# Redesigning a nanobody against an ArsR-type protein

An aspartate sits in a loop between a helix and a strand of the target, a bacterial HTH arsR-type domain-containing protein. Its negative charge stands out in a site bordered by arginines. Every effect on binding described here came from computed scoring of modelled structures, with no experiment behind it.

Target sequence: MIAKTKIAKTQAANLKVKLFRGFSDHSRMAILNALRSRPLTVNEIVEMTGLTQSNVSNHLGCLRCCDLVVRQQQGRFVYYQLSDERIAKLLDLADELLADVALGVNQCDHYD

Starting nanobody sequence: EVQLVESGGGLVQAGGSLRLSCVASGIIVELRIMAWYRQPPGNERDWVATIGLGSTTYADSVKGRFTVSRDNAKNTLYLQMNSLEPEDTATYYCWDNRRDIWGQGTLVTVSS

In silico complex, binder last:
């Protein structure tokens, strides 16, 4: 029992690290932010983020493979949306935290 | 290798009911974001419903009539279709978000 619980907690921590690495890309963060309020097509994401269409399409593929976005085709249009409202809530919380710690984060060079 | 196999399609009178099955191999259905799509004759493939990790969503045209569910013991995704209309006539496909993999489809014909 204790060994299985410790392994499960260790696996959860490793998975959490991997999850946050999925967020820690400038292009993927921009795409995720664009998707926070409604489903969008690739063209709409390109317009909102200023990224190239190929860059957006590639990162959407990565995000879809990680279960962070879902593709949804309606007629001739393909929409993407966050896979779960908790992703938007996580980003909301990150914005709230940054309201207090942005100066320290901006001055930190350890993660560049 | 991931395979999705749909079944349960057929001819049904308007107002009738039908249950489609999608048997999966190479993935665990319980752990996946999956969807049902349909392709009416001569038309584009359209989204019907998505079963996510914490929620299920439906296209407006099928809300209240269609229900998606899982049978984890059989590794199977279901689409229960009630109050069928001739406009529901289509080939129905099961889809896995992470791998972007489709089944072969099962034909549903709703006669008036």
């Amino acid at each position: 029992m204790i060994a299985k619980t410790k392994i499960a907690k260790t696996q959860a921590a490793n998975l959490k690290v991997k999850l946050f690495r999925g967020f820690s890309d400038h292009s993927r963060m921009a795409i995720l932010n664009a998707l926070r309020s409604r489903p969008l097509t690739v063209n709409e994401i390109v317009e909102m983020t200023g990224l190239t269409q190929s860059n957006v399409s590639n990162h959407l593929g990565c995000l879809r493979c990680c279960d962070l976005v879902v593709r949804q085709q309606q007629g001739r249009f393909v929409y993407y949306q966050l896979s779960d409202e908790r992703i938007a809530k996580l980003l909301d919380l990150a914005d709230e935290l940054l309201a207090d710690v942005a100066l320290g984060v901006n001055q930190c060079d350890h993660y560049d | 290798e991931v395979q999705l196999v749909e079944s349960g399609g057929g001819l049904v009178q308007a107002g009738g009911s039908l249950r489609l099955s999608c048997v999966a191999s190479g993935i665990i259905v319980e752990l996946r974001i999956m969807a049902w799509y349909r392709q009416p004759p001569g038309n584009e493939r359209d989204w019907v419903a998505t079963i996510g990790l914490g929620s299920t969503t439906y296209a407006d045209s099928v809300k209240g009539r269609f229900t998606v569910s899982r049978d984890n013991a059989k590794n199977t995704l279901y689409l229960q279709m009630n109050s069928l209309e001739p406009e529901d006539t289509a080939t129905y496909y099961c889809w896995d978000n992470r791998r972007d993999i489709w089944g072969q489809g099962t034909l549903v014909t709703v006669s008036s």

Numbering runs sequentially along each chain rather than by an antibody scheme. The aspartate is target D67, flanked by helical R64 and C65 and by a strand running from V69 to Q74. The nanobody's CDR3 lay against R64 to R71, with I33 of CDR1 alongside, while framework residues met the far end of the strand. All changes were made in the nanobody, and each trial was compared with the reference, the best design up to that point.

## Trial 1: N97->Q and R98->Q

Changing these CDR3 residues, N97->Q and R98->Q, was predicted to destabilize the complex greatly. N97 had hydrogen-bonded to the backbone of target V69 and R71, while R98 had formed a salt bridge with target D67. Glutamine lengthens the first side chain and neutralizes the second. No reliable pose emerged, and neither change could be blamed alone.

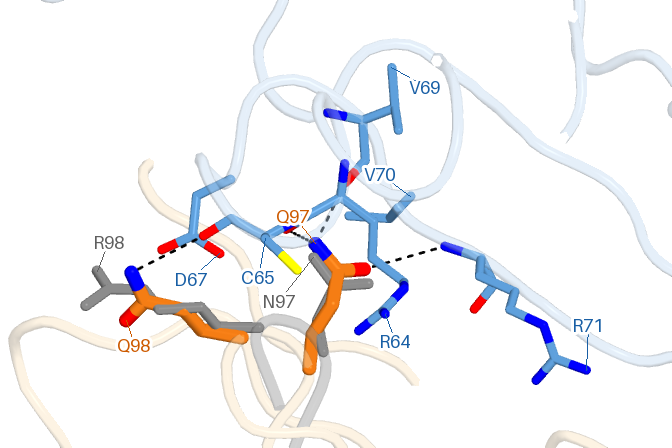
N97->Q and R98->Q near target R64, D67, V69 and R71, with old side chains gray, new ones orange and target residues blue. In every panel, a dashed line is a polar contact in that particular model; the text counts only contacts that most of the models share.

## Trial 2: I33->V and R98->H

With I33->V and R98->H, predicted affinity was far lower. I33 had rested against target D67 and V70, and valine offers less surface for such packing. Histidine lacks arginine's reach and dependable positive charge. Either could have mattered, but the binder's placement was too uncertain to tell.

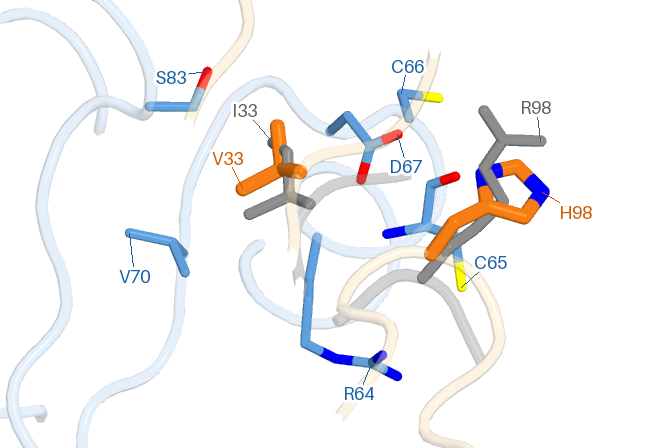
R98->H and I33->V beside target C65, D67 and V70.

## Trial 3: R98->F

R98->F alone was predicted to destabilize the complex severely, leaving no convincing pose. Phenylalanine cannot form the salt bridge with target D67, and its rigid ring may have fitted poorly where the flexible arginine had lain against target C65.

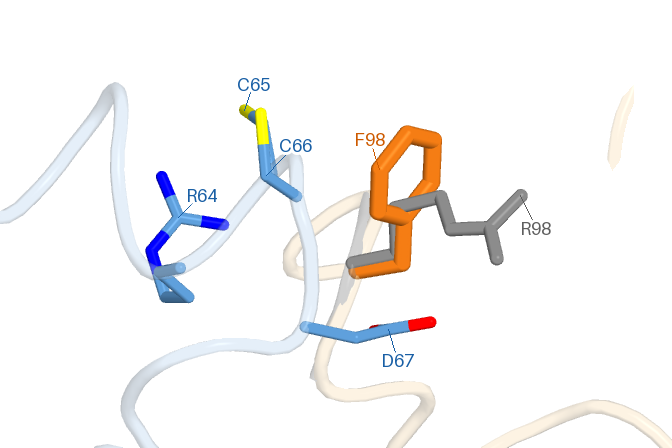
R98->F, laid onto the earlier pose, near target R64, C65 and D67.

## Trial 4: R98->S

R98->S was predicted to stabilize the complex and became the reference. Serine gave up the salt bridge, but kept the packing on target C65 and the hydrogen bond from its backbone to target R64. Its backbone now also bonded to target D67, as did binder N97. Packing of binder E44 on target G75 and of N97 on R64 was lost. The small side chain probably let the loop settle around D67, trading a charge pair for hydrogen bonds.

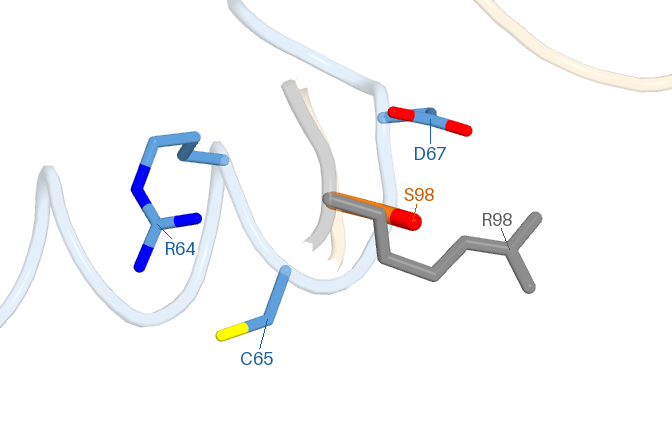
R98->S with target R64, C65 and D67.

## Trial 5: L31->N and N97->W

Predicted affinity fell sharply with L31->N and N97->W, and no dependable pose was found. L31, in CDR1, had made no lasting target contact, whereas N97 had bonded to target R64, D67, V69 and R71. A bulky indole in that polar network was the likelier cause, although it was not tested separately.

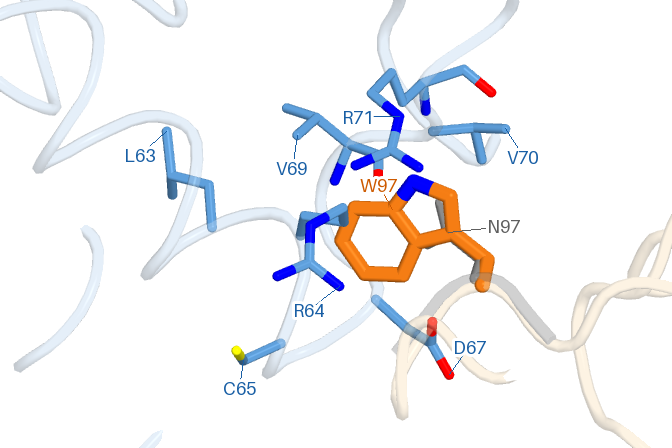
N97->W, laid onto the earlier pose, among target R64, D67, V69 and R71.

## Trial 6: I28->P and D100->S

The pair I28->P and D100->S was predicted to destabilize the complex markedly. D100, in CDR3, had packed on target R64 and formed a salt bridge with target R71, which neutral serine cannot reproduce. I28 had no persistent target contact, but proline could have distorted CDR1. The resulting pose was unreliable.

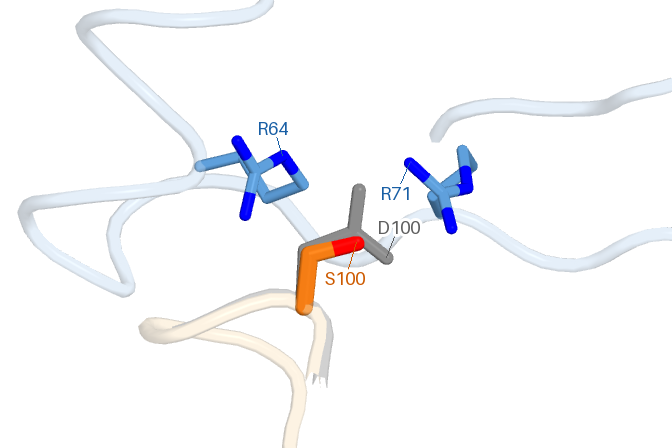
D100->S, laid onto the earlier pose, near target R64 and R71.

## Trial 7: L53->F and G54->Q

Together, L53->F and G54->Q in CDR2 gave higher predicted affinity, and both were carried forward. L53 had only grazed target D84 and R86, and G54 had made no stable contact. Now F53 packed on target D67, while Q54 lay against R86 and hydrogen-bonded to it. Glutamine's long arm and amide oxygen suit an arginine partner, though either change could have supplied the gain.

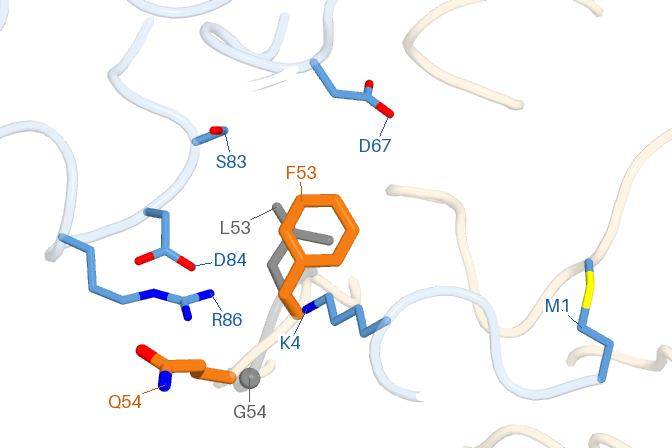
L53->F and G54->Q near target D67, D84 and R86.

## Trial 8: S98->D

S98->D made predicted affinity much lower, and the binder could not be placed with confidence. The backbone of S98 had bonded to target R64 and D67. Aspartate brought a negative charge close to that of D67, so repulsion was a plausible explanation.

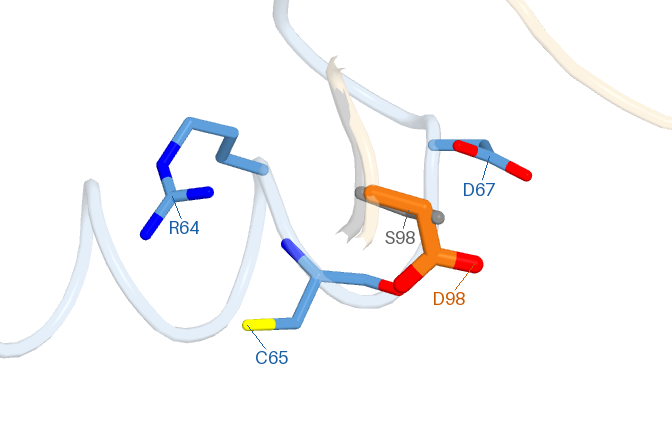
S98->D beside target R64, C65 and D67.

## Trial 9: F53->I and Q54->Y

The changes F53->I and Q54->Y were predicted to destabilize the complex. Isoleucine lost the contact that phenylalanine had made with target D67. Tyrosine still packed on target R86, but without glutamine's hydrogen bond. Packing on R86 appeared insufficient to make up for these combined losses.

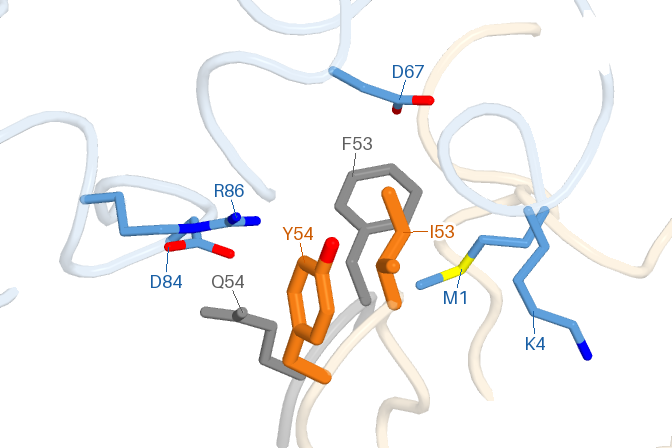
Q54->Y and F53->I near target D67, D84 and R86.

## Trial 10: N97->L and D100->N

Predicted affinity was far lower after N97->L and D100->N, with no trustworthy pose. Both changes roughly preserve size while altering chemistry. Leucine cannot make the side-chain hydrogen bonds of N97 to the target strand, and asparagine lacks the charge that paired D100 with target R71. Shape alone seemed inadequate at one or both positions.

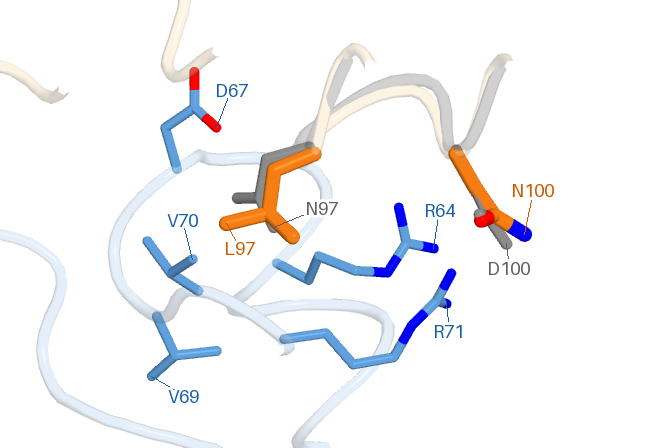
N97->L and D100->N, laid onto the earlier pose, near target D67, V69 and R71.

## Trial 11: I33->L and F53->Q

Combining I33->L with F53->Q was predicted to destabilize the complex strongly. Leucine kept the packing on target V70 but touched S83 in place of D67, and Q53 found no regular partner. Both residues had thus withdrawn from target D67, which may explain the size of the loss.

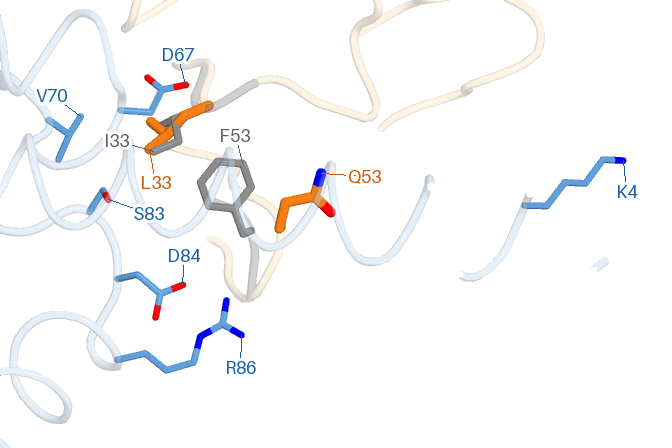
I33->L and F53->Q around target D67, V70 and S83.

## Trial 12: I33->Y and D100->G

I33->Y with D100->G lowered predicted affinity greatly. Tyrosine kept the packing on target D67 and V70, reached S83 and hydrogen-bonded to D84. Glycine, however, lost the salt bridge with target R71 and only brushed R64, and binder W95 stopped packing on R71. The losses around R71 may have outweighed the new contacts, though tyrosine could have carried its own cost.

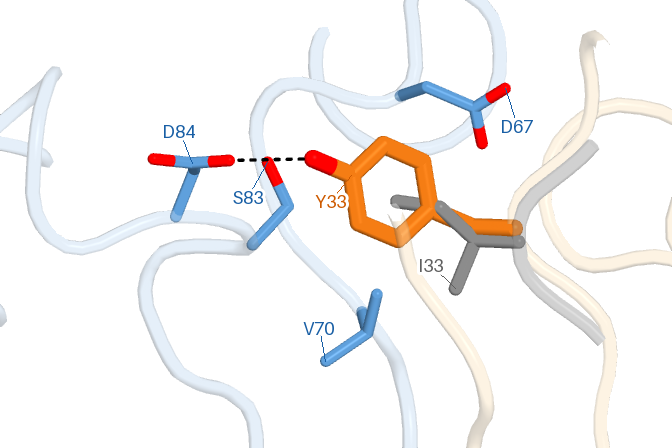
I33->Y with target D67, V70, S83 and D84.

## Trial 13: R32->K and R99->L

R32->K in CDR1 and R99->L in CDR3 were together predicted to stabilize the complex, and this design became the reference. Before and after, binder position 32 only skimmed target D67, and position 99 only skimmed target R64. The contacts did not explain the gain. Removing a positive charge near R64 might have helped, but that change was not isolated.

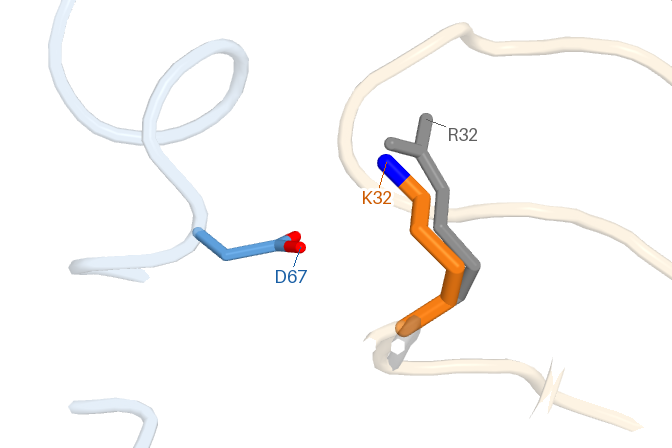
R32->K near target D67.

## Trial 14: I33->S

On its own, I33->S gave lower predicted affinity. The backbone of S33 bonded to target D67, and binder F53 regained packing on D67, which had lapsed in the reference. However, isoleucine's packing on D67 and V70 disappeared, as did the bond from binder S98 to D67. Hydrophobic cover here appeared to be worth more than the new contacts.

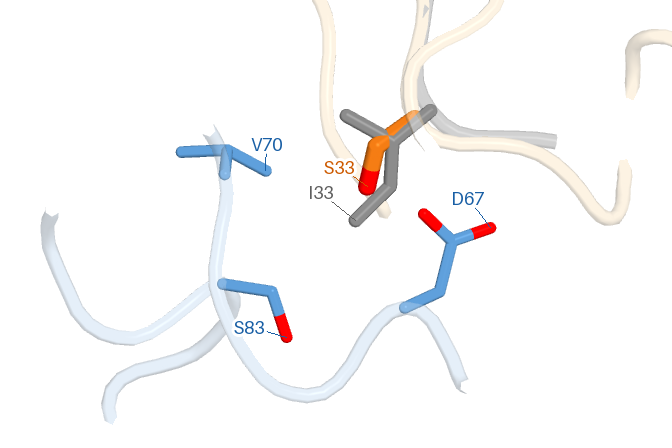
I33->S beside target D67, V70 and S83.

## Trial 15: L99->V and D100->S

A large drop in predicted affinity followed L99->V and D100->S. Valine, like leucine, scarcely met target R64. Serine lost the salt bridge with target R71, the pose shifted, and binder Q54 lost its hydrogen bond to target R86. This suggested that the salt bridge helped orient the whole nanobody, although a contribution from valine could not be excluded.

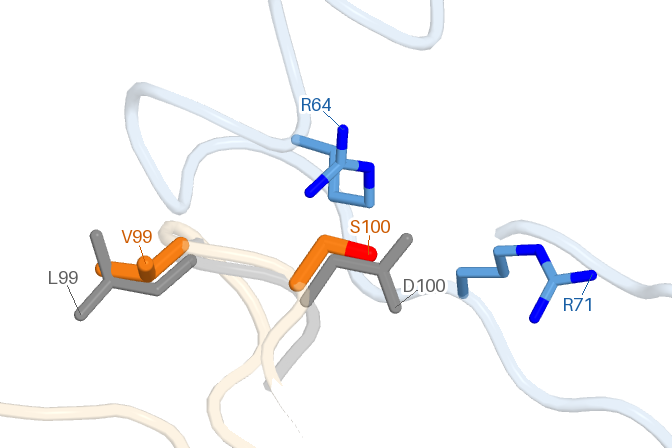
D100->S and L99->V near target R64 and R71.

## Trial 16: N97->K and S98->R

N97->K and S98->R were predicted to destabilize the complex heavily, and no credible pose remained. Although both offered positive charge near target D67, lysine could not mimic the compact amide that had bonded to the backbone of target V69 and R71. Arginine had been accommodated at position 98 in the starting design, making lysine the stronger suspect.

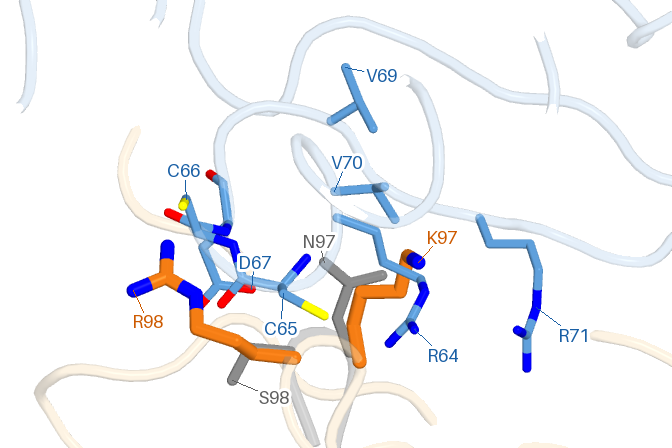
N97->K and S98->R, laid onto the earlier pose, near target R64, D67, V69 and R71.

## Trial 17: D100->Y

With D100->Y alone, predicted affinity was much lower and the pose was unresolved. Tyrosine replaced the carboxylate that had paired with target R71 with a large neutral ring. Bulk may have contributed, but every design lacking D100 had fared poorly, including those with small replacements, which pointed to the lost charge.

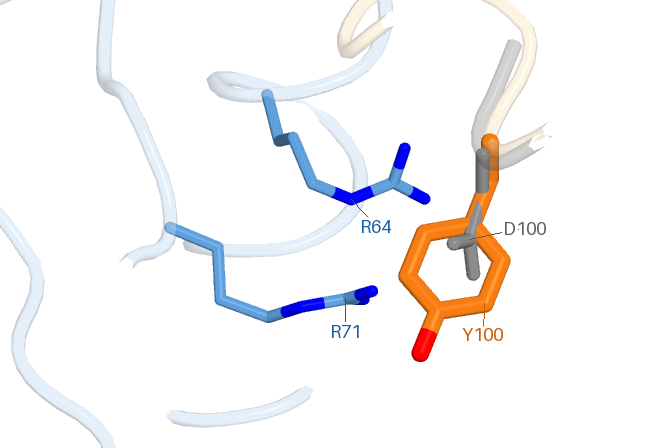
D100->Y, laid onto the earlier pose, near target R64 and R71.

## What the predictions favored

The best design came from trial 13 and carried R32->K, L53->F, G54->Q, R98->S and R99->L. Its predicted affinity was far higher than that of the starting nanobody, and its interface was modelled with confidence.

Final nanobody sequence: EVQLVESGGGLVQAGGSLRLSCVASGIIVELKIMAWYRQPPGNERDWVATIGFQSTTYADSVKGRFTVSRDNAKNTLYLQMNSLEPEDTATYYCWDNSLDIWGQGTLVTVSS

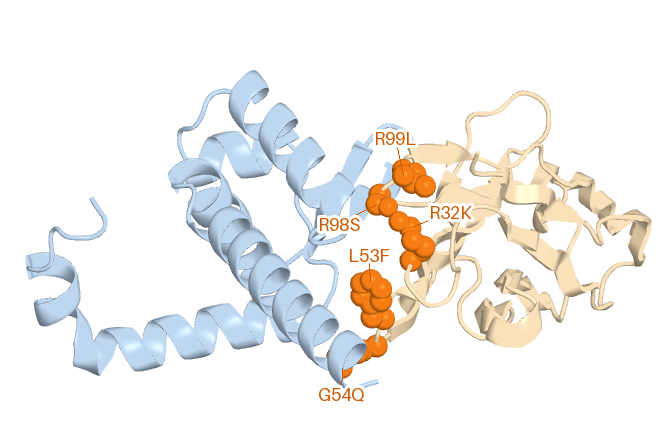
The final complex, with the target pale blue, the binder pale orange and side chains that differ from the start as orange spheres.

The predictions favored a CDR3 that met target R64 to R71 with compact polar groups. At binder position 97, asparagine bonded to both D67 and the strand backbone, though its replacements were only tried alongside other changes. At position 98, serine was preferred to arginine, probably because it let the backbone approach D67. Position 100 called for aspartate to pair with target R71, against which W95 also packed.

Around this core, the models favored hydrophobic isoleucine at position 33 over target D67 and V70, and glutamine at position 54 to bond with target R86. That glutamine was favored together with F53, and K32 together with L99, so their separate values remained unknown. Framework residues Y37, D46 and W47, never varied, held target Q72 to G75 through packing and hydrogen bonds to its backbone.

The choices to avoid, by these predictions, were a longer or nonpolar side chain at 97, an aromatic or acidic one at 98, a small polar one at 33, and loss of the negative charge at 100.